User: The target is the RNA-binding protein KhpA from Acidimicrobiia.

Target sequence: MSDAETTDPVVDEVVEDDAAAEGGEPAANAKSVLEYLVKQVVDDPEAVSVSTSEGRRGGIQLDVRVGEGDMGRVIGKRGRIAQSIRTVVRAAAVKDDTTVDIEFVD

Starting binder: EIIEAIFKLFRLFDELARDLDPEAAEILARGFVEFLRAFAEETGNYDEEAIKIVHEVRRMLYDLIKKKKKKKQ

Predicted complex (target, then binder):
Amino acid sequence: MSDAETTDPVVDEVVEDDAAAEGGEPAANAKSVLEYLVKQVVDDPEAVSVSTSEGRRGGIQLDVRVGEGDMGRVIGKRGRIAQSIRTVVRAAAVKDDTTVDIEFVD
Amino acid sequence: EIIEAIFKLFRLFDELARDLDPEAAEILARGFVEFLRAFAEETGNYDEEAIKIVHEVRRMLYDLIKKKKKKKQ
């Protein structure tokens, strides 16, 4: 009579987060906010793109690309704009129930 | 134009904050205020009108956070 613990429902594949729902993106709020803020500060909003990928630590990585010459605007003096963007986007990701890393990619 | 963008962001943040922890809502509010301040400073639009808008937004966000902290169980 081993009492097998019937706690076997514990599945180990959190990978299903990404495919949990058809149509839902795991960082949709964070991605939308990030894209919107960056587009407000650049000269060429049409060149802005945000790529979503899985981070190695189980979170989500958002890569931001901007048009030529726009990266300085997104960073801002002393990095103030980029810092504020990271703060807002990370807070929005809490509602997505995930953590995000933001990378501004040349 | 910029006021309309702020209004849209504020509505979105208001909805987000309703379901967030007070800690996360506070971080969201601080980031938003910092963004507006930095953006106005970068564009040279840090005049009397911009200062008023930032203060009003800060006030509204404080009220939201205060409400969430009072809903603590």
């Amino acid at each position: 009579m081993s009492d097998a613990e019937t706690t076997d429902p514990v599945v180990d594949e959190v990978v299903e987060d990404d495919a949990a729902a058809e149509g839902g993106e795991p960082a949709a709020n964070a991605k939308s906010v990030l894209e919107y803020l960056v587009k407000q500060v650049v000269d060429d909003p049409e060149a802005v793109s945000v790529s979503t990928s899985e981070g190695r630590r189980g979170g989500i990585q958002l890569d931001v690309r901007v048009g030529e010459g726009d990266m300085g605007r997104v960073i801002g003096k002393r990095g103030r704009i980029a810092q504020s963007i990271r703060t807002v986007v990370r807070a929005a990701a809490v509602k997505d129930d995930t953590t995000v890393d933001i990378e501004f990619v040349d | 134009e910029i006021i309309e963008a702020i209004f849209k962001l504020f509505r979105l943040f208001d909805e987000l904050a309703r379901d967030l922890d007070p800690e996360a809502a506070e971080i969201l509010a601080r980031g938003f205020v910092e963004f507006l301040r930095a953006f106005a400073e970068e564009t040279g639009n840090y005049d009397e009108e911009a200062i008023k808008i930032v203060h009003e937004v800060r006030r509204m966000l404080y009220d939201l956070i205060k409400k969430k902290k009072k809903k603590k169980q």

Reply: All structures and binding changes here come from computational predictions, not measurements.

User: The first mutant makes the binder substitutions Leu9→Phe, Leu28→Asp and Phe39→Tyr. The old residues touch the target's Tyr36, Val88/Ala91 and Gln40/Val41, respectively. What happens?

Reply: Computed binding goes down sharply, and no reliable pose emerges. Burying aspartate's charge against nonpolar residues is a plausible cause, though no substitution is isolated.

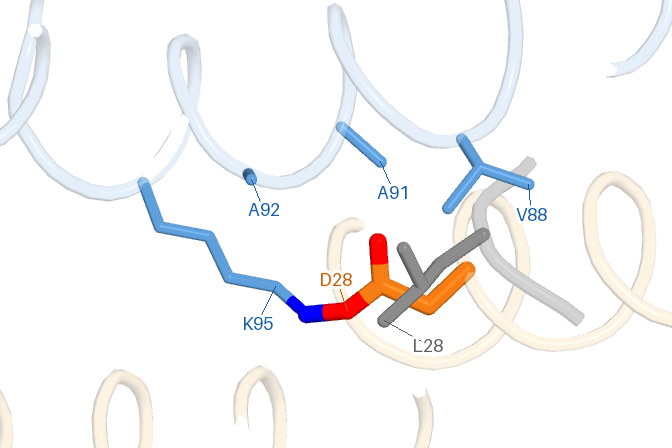
Leu28→Asp near target Val88 and Ala91, with the old side chain gray, the new one orange and target residues blue. Throughout, dashed lines are the polar contacts of just the one model drawn; a bond that most other predictions lack is treated as absent in the text.

User: What about Leu28→Met, at that Val88/Ala91 patch, with Ala38→Leu, which faces target Arg80 and Ile81?

Reply: The modelled interface holds about level. Both keep their partners, and binder Glu34 gains target Ser84, but binder Glu41 loses its salt bridge to Arg80, perhaps offsetting any benefit.

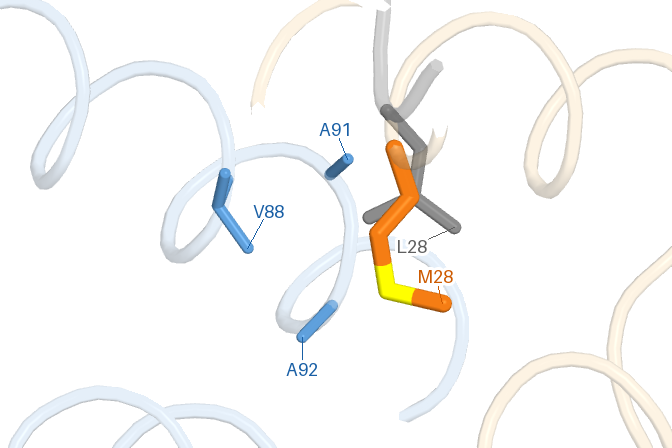
Leu28→Met beside target Val88, Ala91 and Ala92.

User: Next are Leu16→Phe and Arg18→Pro in helix 1. Leu16 rests against target Lys95; Arg18 has no steady partner.

Reply: The modelled interface deteriorates, leaving the pose uncertain. Proline cannot donate a backbone hydrogen bond and may disrupt the helix.

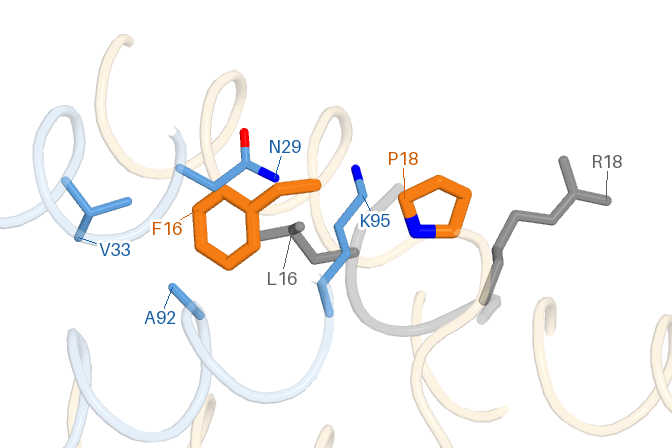
Leu16→Phe and Arg18→Pro, with target Asn29, Val33 and Lys95.

User: And Ala38→Glu with Glu42→Asp? Ala38 meets target Arg80 and Ile81; Glu42 touches Gly76 and Ile81 and hydrogen-bonds to Lys77's backbone.

Reply: Computed binding goes down, with no dependable pose. A charge at 38 may sit poorly against Ile81, despite the nearby arginine.

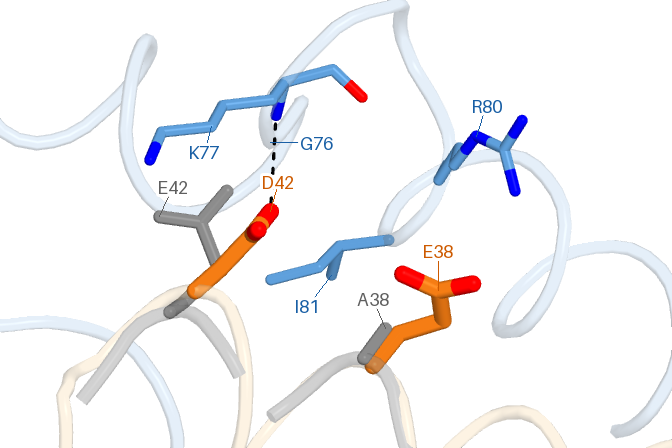
Glu42→Asp and Ala38→Glu near target Lys77, Arg80 and Ile81.

User: How do Glu15→Arg and Phe32→Leu fare? Glu15 makes a backbone hydrogen bond with target Lys95, and Phe32 grazes Val88.

Reply: The modelled interface improves, making this the current lead. Arg15 has no steady contact, while Leu32 settles against Val88. Leucine may fit better than the rigid ring, though either substitution could be responsible.

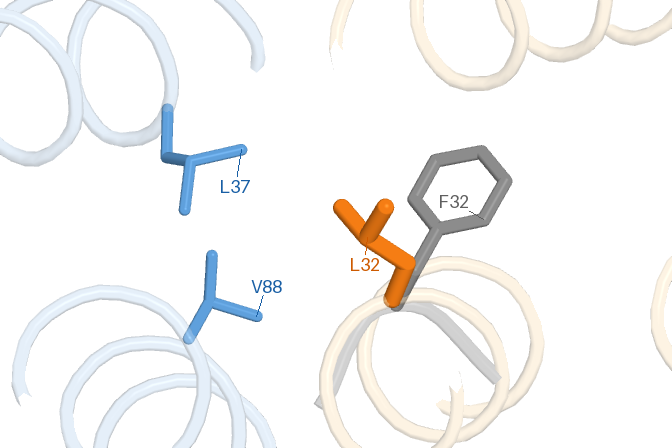
Phe32→Leu near target Leu37 and Val88, with the old binder overlaid on the new pose.

User: On that lead, try Ala5→Ile, Asp21→Thr and Leu28→Met. Only Leu28 has steady partners, target Val88 and Ala91.

Reply: Computed binding goes up, and all three carry forward. Ile5 reaches target Gln40, Met28 shifts to Ala91 and Ala92, and loop residue Thr21 stays free. The new packing may help, although binder Leu16 loses target Val33.

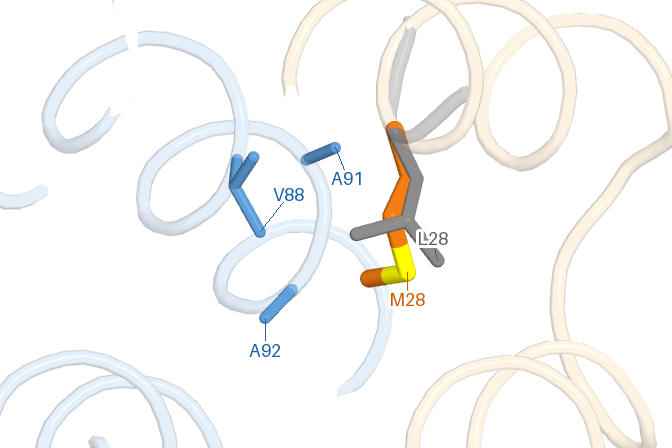
Leu28→Met with target Val88, Ala91 and Ala92.

User: Now Lys8→Arg, Leu16→Phe and Glu34→Asp? Lys8 lies on target Tyr36, Leu16 skims Asn29, Val33 and Lys95, and Glu34 brushes Ser84.

Reply: Computed binding hardly moves. Arg8 adds hydrogen bonds with Tyr36 and Gln40, Phe16 packs against Asn29 and Val33, and Asp34 stays marginal. Binder Leu9 loses Tyr36, but the contacts don't clearly explain the tie.

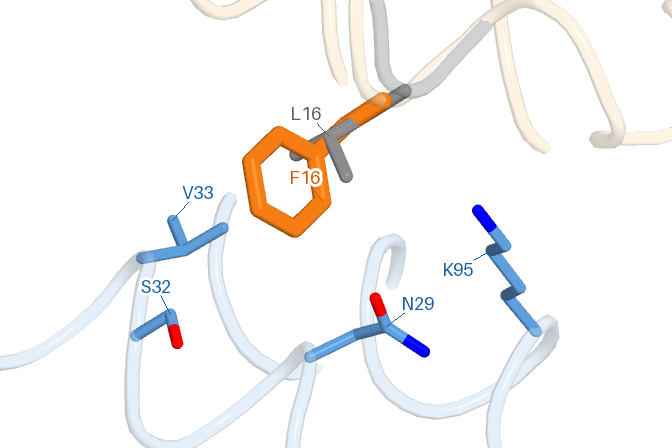
Leu16→Phe near target Asn29, Ser32 and Val33.

User: What of Lys8→Tyr, Ala24→Leu and Phe35→Leu? Lys8 touches target Tyr36, Ala24 touches Val94, and Phe35 nestles among Leu37, Val41, Ile81 and Ile85.

Reply: The modelled interface deteriorates severely. Tyr8 keeps Tyr36, but binder Leu9 and Leu12 lose it, and Leu24 only grazes Val94. Leu35 gains Ser84 but gives up Val41 and Ile81, suggesting it underfills this hydrophobic pocket.

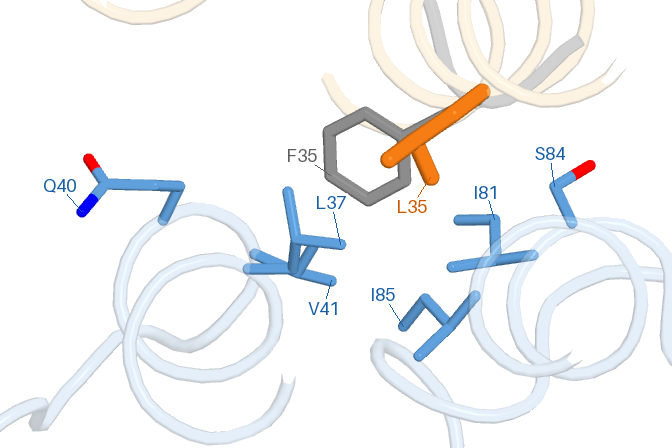
Phe35→Leu among target Leu37, Val41, Ile81 and Ile85.

User: Consider Arg15→Met, Asp19→Val and Glu34→Gln. Arg15 is free, Asp19 forms a salt bridge with target Lys95, and Glu34 skims Ser84.

Reply: Down goes computed binding. Met15 and Gln34 make only glancing contacts. Val19 touches Lys95 without pairing with its charge, and binder Leu20 loses that lysine, which together may contribute.

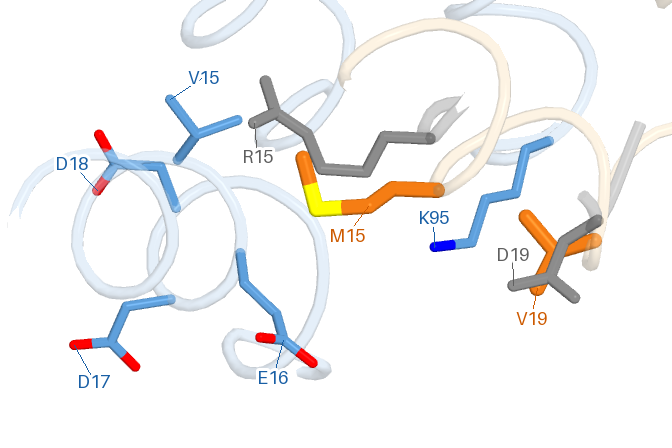
Asp19→Val and Arg15→Met near target Glu16 and Lys95.

User: And Phe39→Leu with Met60→Lys? Phe39 packs against target Val41; Met60, in helix 3, has no steady partner.

Reply: The modelled interface is essentially unchanged. Leu39 just brushes Val41 and Ile81, and Lys60 stays free, so the ring at 39 seems dispensable.

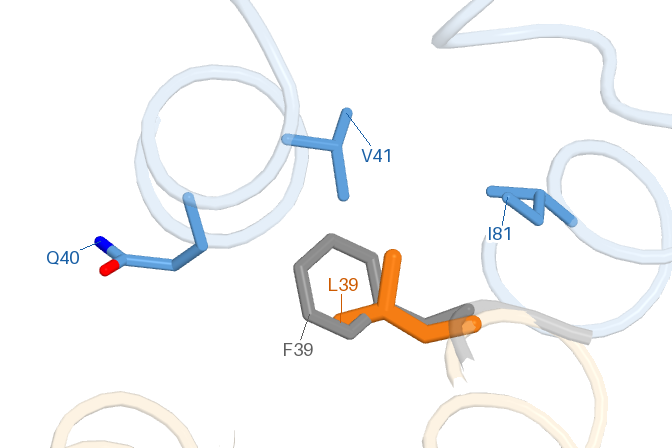
Phe39→Leu beside target Gln40, Val41 and Ile81.

User: What about Arg37→Lys, Glu41→Asp and Glu42→Asp? Arg37 grazes target Arg80, Glu41 pairs with it, and Glu42 contacts Gly76, Lys77 and Ile81.

Reply: Computed binding stays about the same. Lys37 still grazes Arg80, Asp41 keeps the salt bridge, and Asp42 loses Gly76 but keeps the hydrogen bond to Lys77's backbone. Shorter acids apparently still reach.

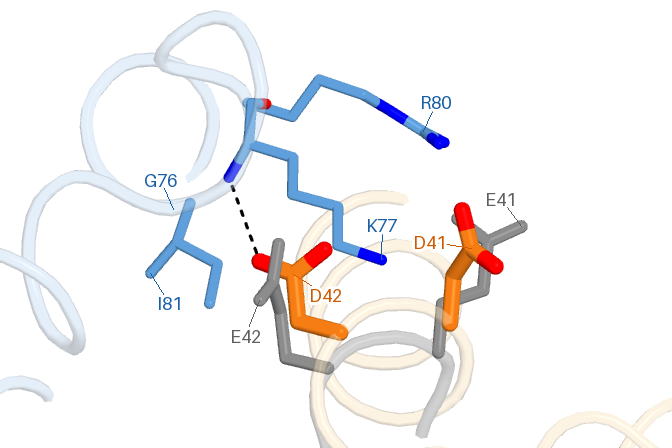
Glu42→Asp and Glu41→Asp near target Lys77, Arg80 and Ile81.

User: Next come Leu9→Pro, Gly31→Pro and Leu32→Ile. Leu9 touches target Tyr36, Gly31 lies lightly against Ser84, Thr87 and Val88, and Leu32 meets Val88.

Reply: Computed binding drops steeply, with no trustworthy pose. Prolines inside both contacting helices probably distort them.

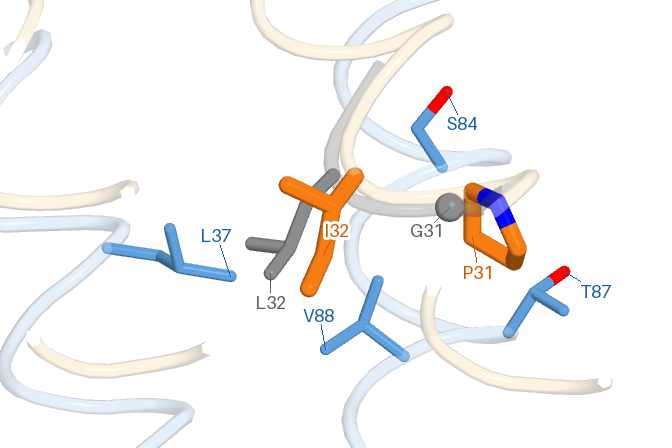
Gly31→Pro and Leu32→Ile near target Ser84, Thr87 and Val88.

User: How about Glu34→His, Ala38→Asp and Phe39→Thr? The originals brush target Ser84, pack on Arg80/Ile81 and touch Val41, respectively.

Reply: The modelled interface deteriorates. His34 remains peripheral, Asp38 keeps Arg80 but loses Ile81, and Thr39 only skims Val41 and Ile81. Polar side chains likely suit this greasy patch poorly.

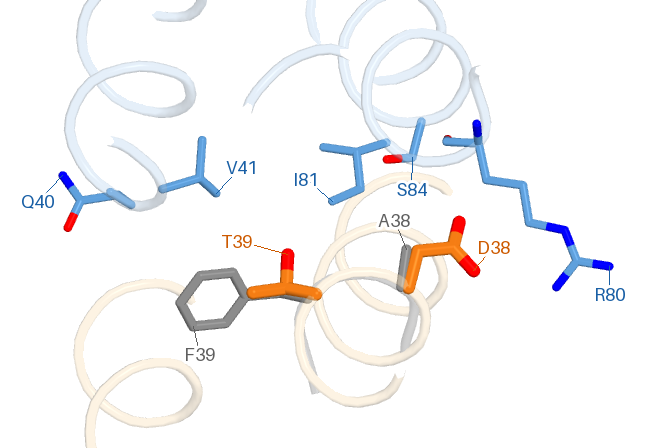
Ala38→Asp and Phe39→Thr near target Val41, Arg80 and Ile81.

User: Suppose we combine Leu16→Phe, Ala38→Leu and Glu42→Gln. Leu16 skims target Asn29, Val33 and Lys95, Ala38 meets Arg80 and Ile81, and Glu42 bonds to Lys77's backbone.

Reply: Computed binding goes down. Phe16 packs more closely and Leu38 keeps its partners, but Gln42 switches to Arg73's backbone and binder Glu41 again loses its salt bridge. Leucine's bulk may displace its neighbors.

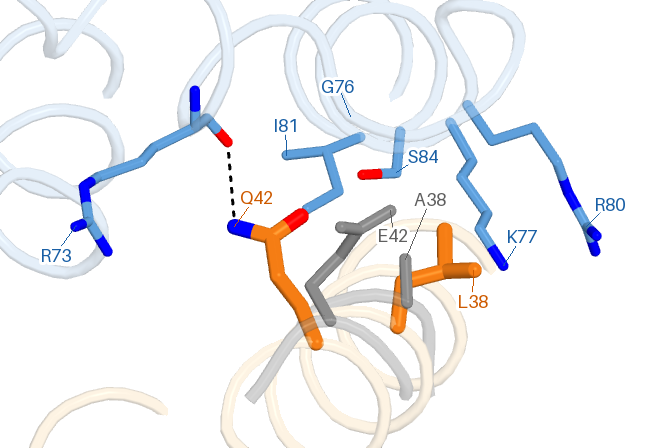
Glu42→Gln and Ala38→Leu near target Arg73, Lys77, Arg80 and Ile81.

User: And Ala24→Trp, Leu32→Trp and Glu34→Leu? The old residues touch target Val94, Val88 and, faintly, Ser84.

Reply: This mutant's modelled interface deteriorates. Trp24 adds Ala91, Trp32 adds Leu37, and Leu34 stays marginal, while binder Ile27 loses Ala91. The large rings may crowd out existing packing.

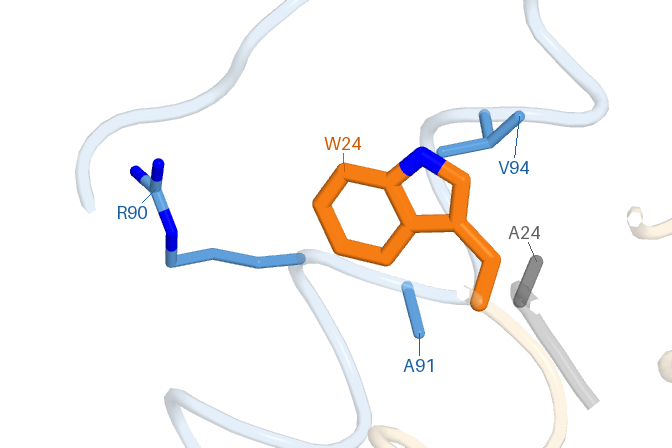
Ala24→Trp beside target Arg90, Ala91 and Val94.

User: What do Asp19→Ala, Ile27→Thr and Ala38→Leu do? Asp19 pairs with target Lys95, Ile27 covers Ala91, and Ala38 meets Arg80 and Ile81.

Reply: They send computed binding down. All three keep their neighbors, but the salt bridges to Lys95 and Arg80 vanish. The latter breaks in every Leu38 mutant, hinting at crowding, and threonine offers Ala91 less nonpolar surface.

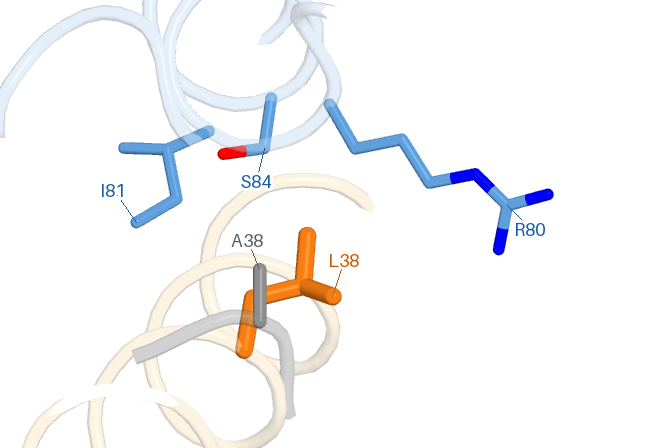
Ala38→Leu near target Arg80, Ile81 and Ser84.

User: Take Lys8→Ala, Leu16→Phe and Met60→Lys. Lys8 rests on target Tyr36, Leu16 skims Asn29, Val33 and Lys95, and Met60 is free.

Reply: The modelled interface improves, and this becomes the current lead. Ala8 touches Tyr36 and Gln40, making a backbone hydrogen bond with Tyr36. Phe16 meets Ser32 and Val33, and Lys60 stays free. Binder Leu12 gains target Leu37, though Leu9 and Ala24 lose their partners. Alanine may let helix 1 sit closer; Phe16 and Lys60 have brought no gain in other combinations.

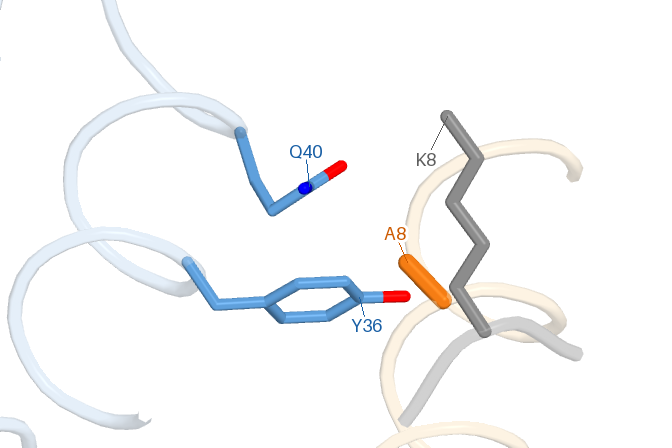
Lys8→Ala beside target Tyr36 and Gln40.

User: From there, Asp19→Gln, Met28→Phe and Glu41→Gln? The acids pair with target Lys95 and Arg80, and Met28 covers Val88, Ala91 and Ala92.

Reply: Computed binding is about level. Gln19 still touches Lys95, Phe28 covers the same patch, and Gln41 lets go. Both salt bridges disappear, so either they matter modestly or packing compensates, perhaps including binder Phe16's new contact with target Asn29.

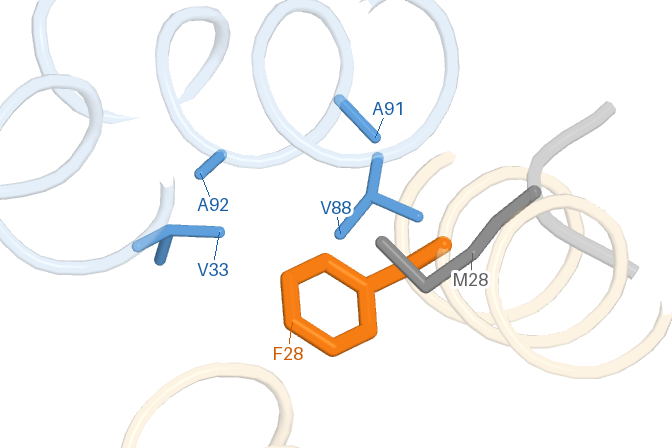
Met28→Phe near target Val88, Ala91 and Ala92.

User: And Glu1→Ser, Glu42→Gln and Lys52→Arg? Only Glu42 has steady partners: target Gly76, Ile81 and Lys77, whose backbone it hydrogen-bonds.

Reply: Computed binding goes up, giving a new lead. Gln42 keeps Gly76, Ile81 and that hydrogen bond, which needs no charge. Ser1 and Arg52 stay free, and binder Phe16 gains target Asn29. These small shifts don't clearly explain the gain.

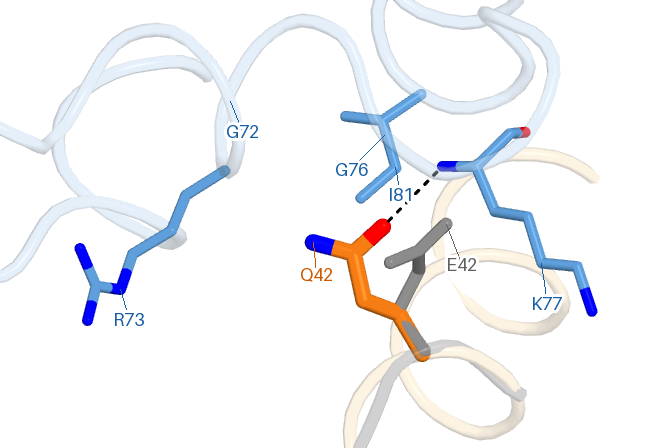
Glu42→Gln near target Gly76, Lys77 and Ile81.

User: Which design is best overall, and what does this target want?

Reply: That last mutant is best, with a confidently modelled interface and predicted binding far above the start. It carries Glu1→Ser, Ala5→Ile, Lys8→Ala, Glu15→Arg, Leu16→Phe, Asp21→Thr, Leu28→Met, Phe32→Leu, Glu42→Gln, Lys52→Arg and Met60→Lys.

Final binder: SIIEIIFALFRLFDRFARDLTPEAAEIMARGLVEFLRAFAEQTGNYDEEAIRIVHEVRRKLYDLIKKKKKKKQ

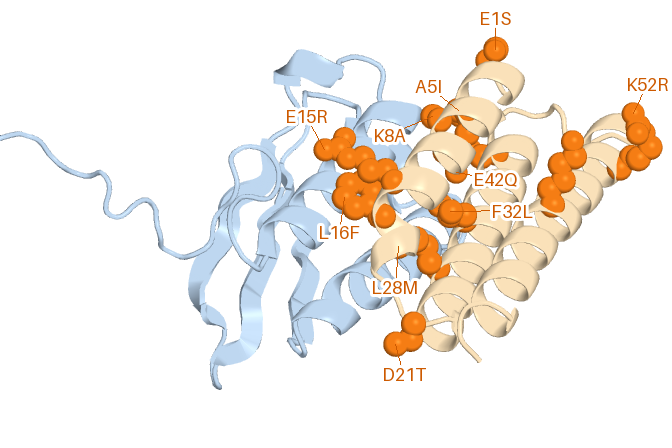
The final complex, with the target pale blue, the binder pale orange and side chains that differ from the start as orange spheres.

The predictions favor two helices presenting a mostly nonpolar face. On binder helix 1, that means small Ala8 against target Tyr36 and Gln40, with hydrophobic Leu12 and Phe16 around target Val33. On helix 2, Ile27, Met28 and Leu32 cover the target's Val88/Ala91/Ala92 patch, and aromatic Phe35 fills the pocket of Leu37, Val41, Ile81 and Ile85. Binder position 38 does best small, and 39 hydrophobic.

At the edges, binder Gln42 hydrogen-bonds to target Lys77's backbone, while binder Asp19 and Glu41 form apparently replaceable salt bridges with Lys95 and Arg80.

The predictions disfavor helical prolines, acids at 28 or 38, a smaller residue at 35, and bulk at 24 or 32. Since substitutions come in groups, each of these preferences is an inference.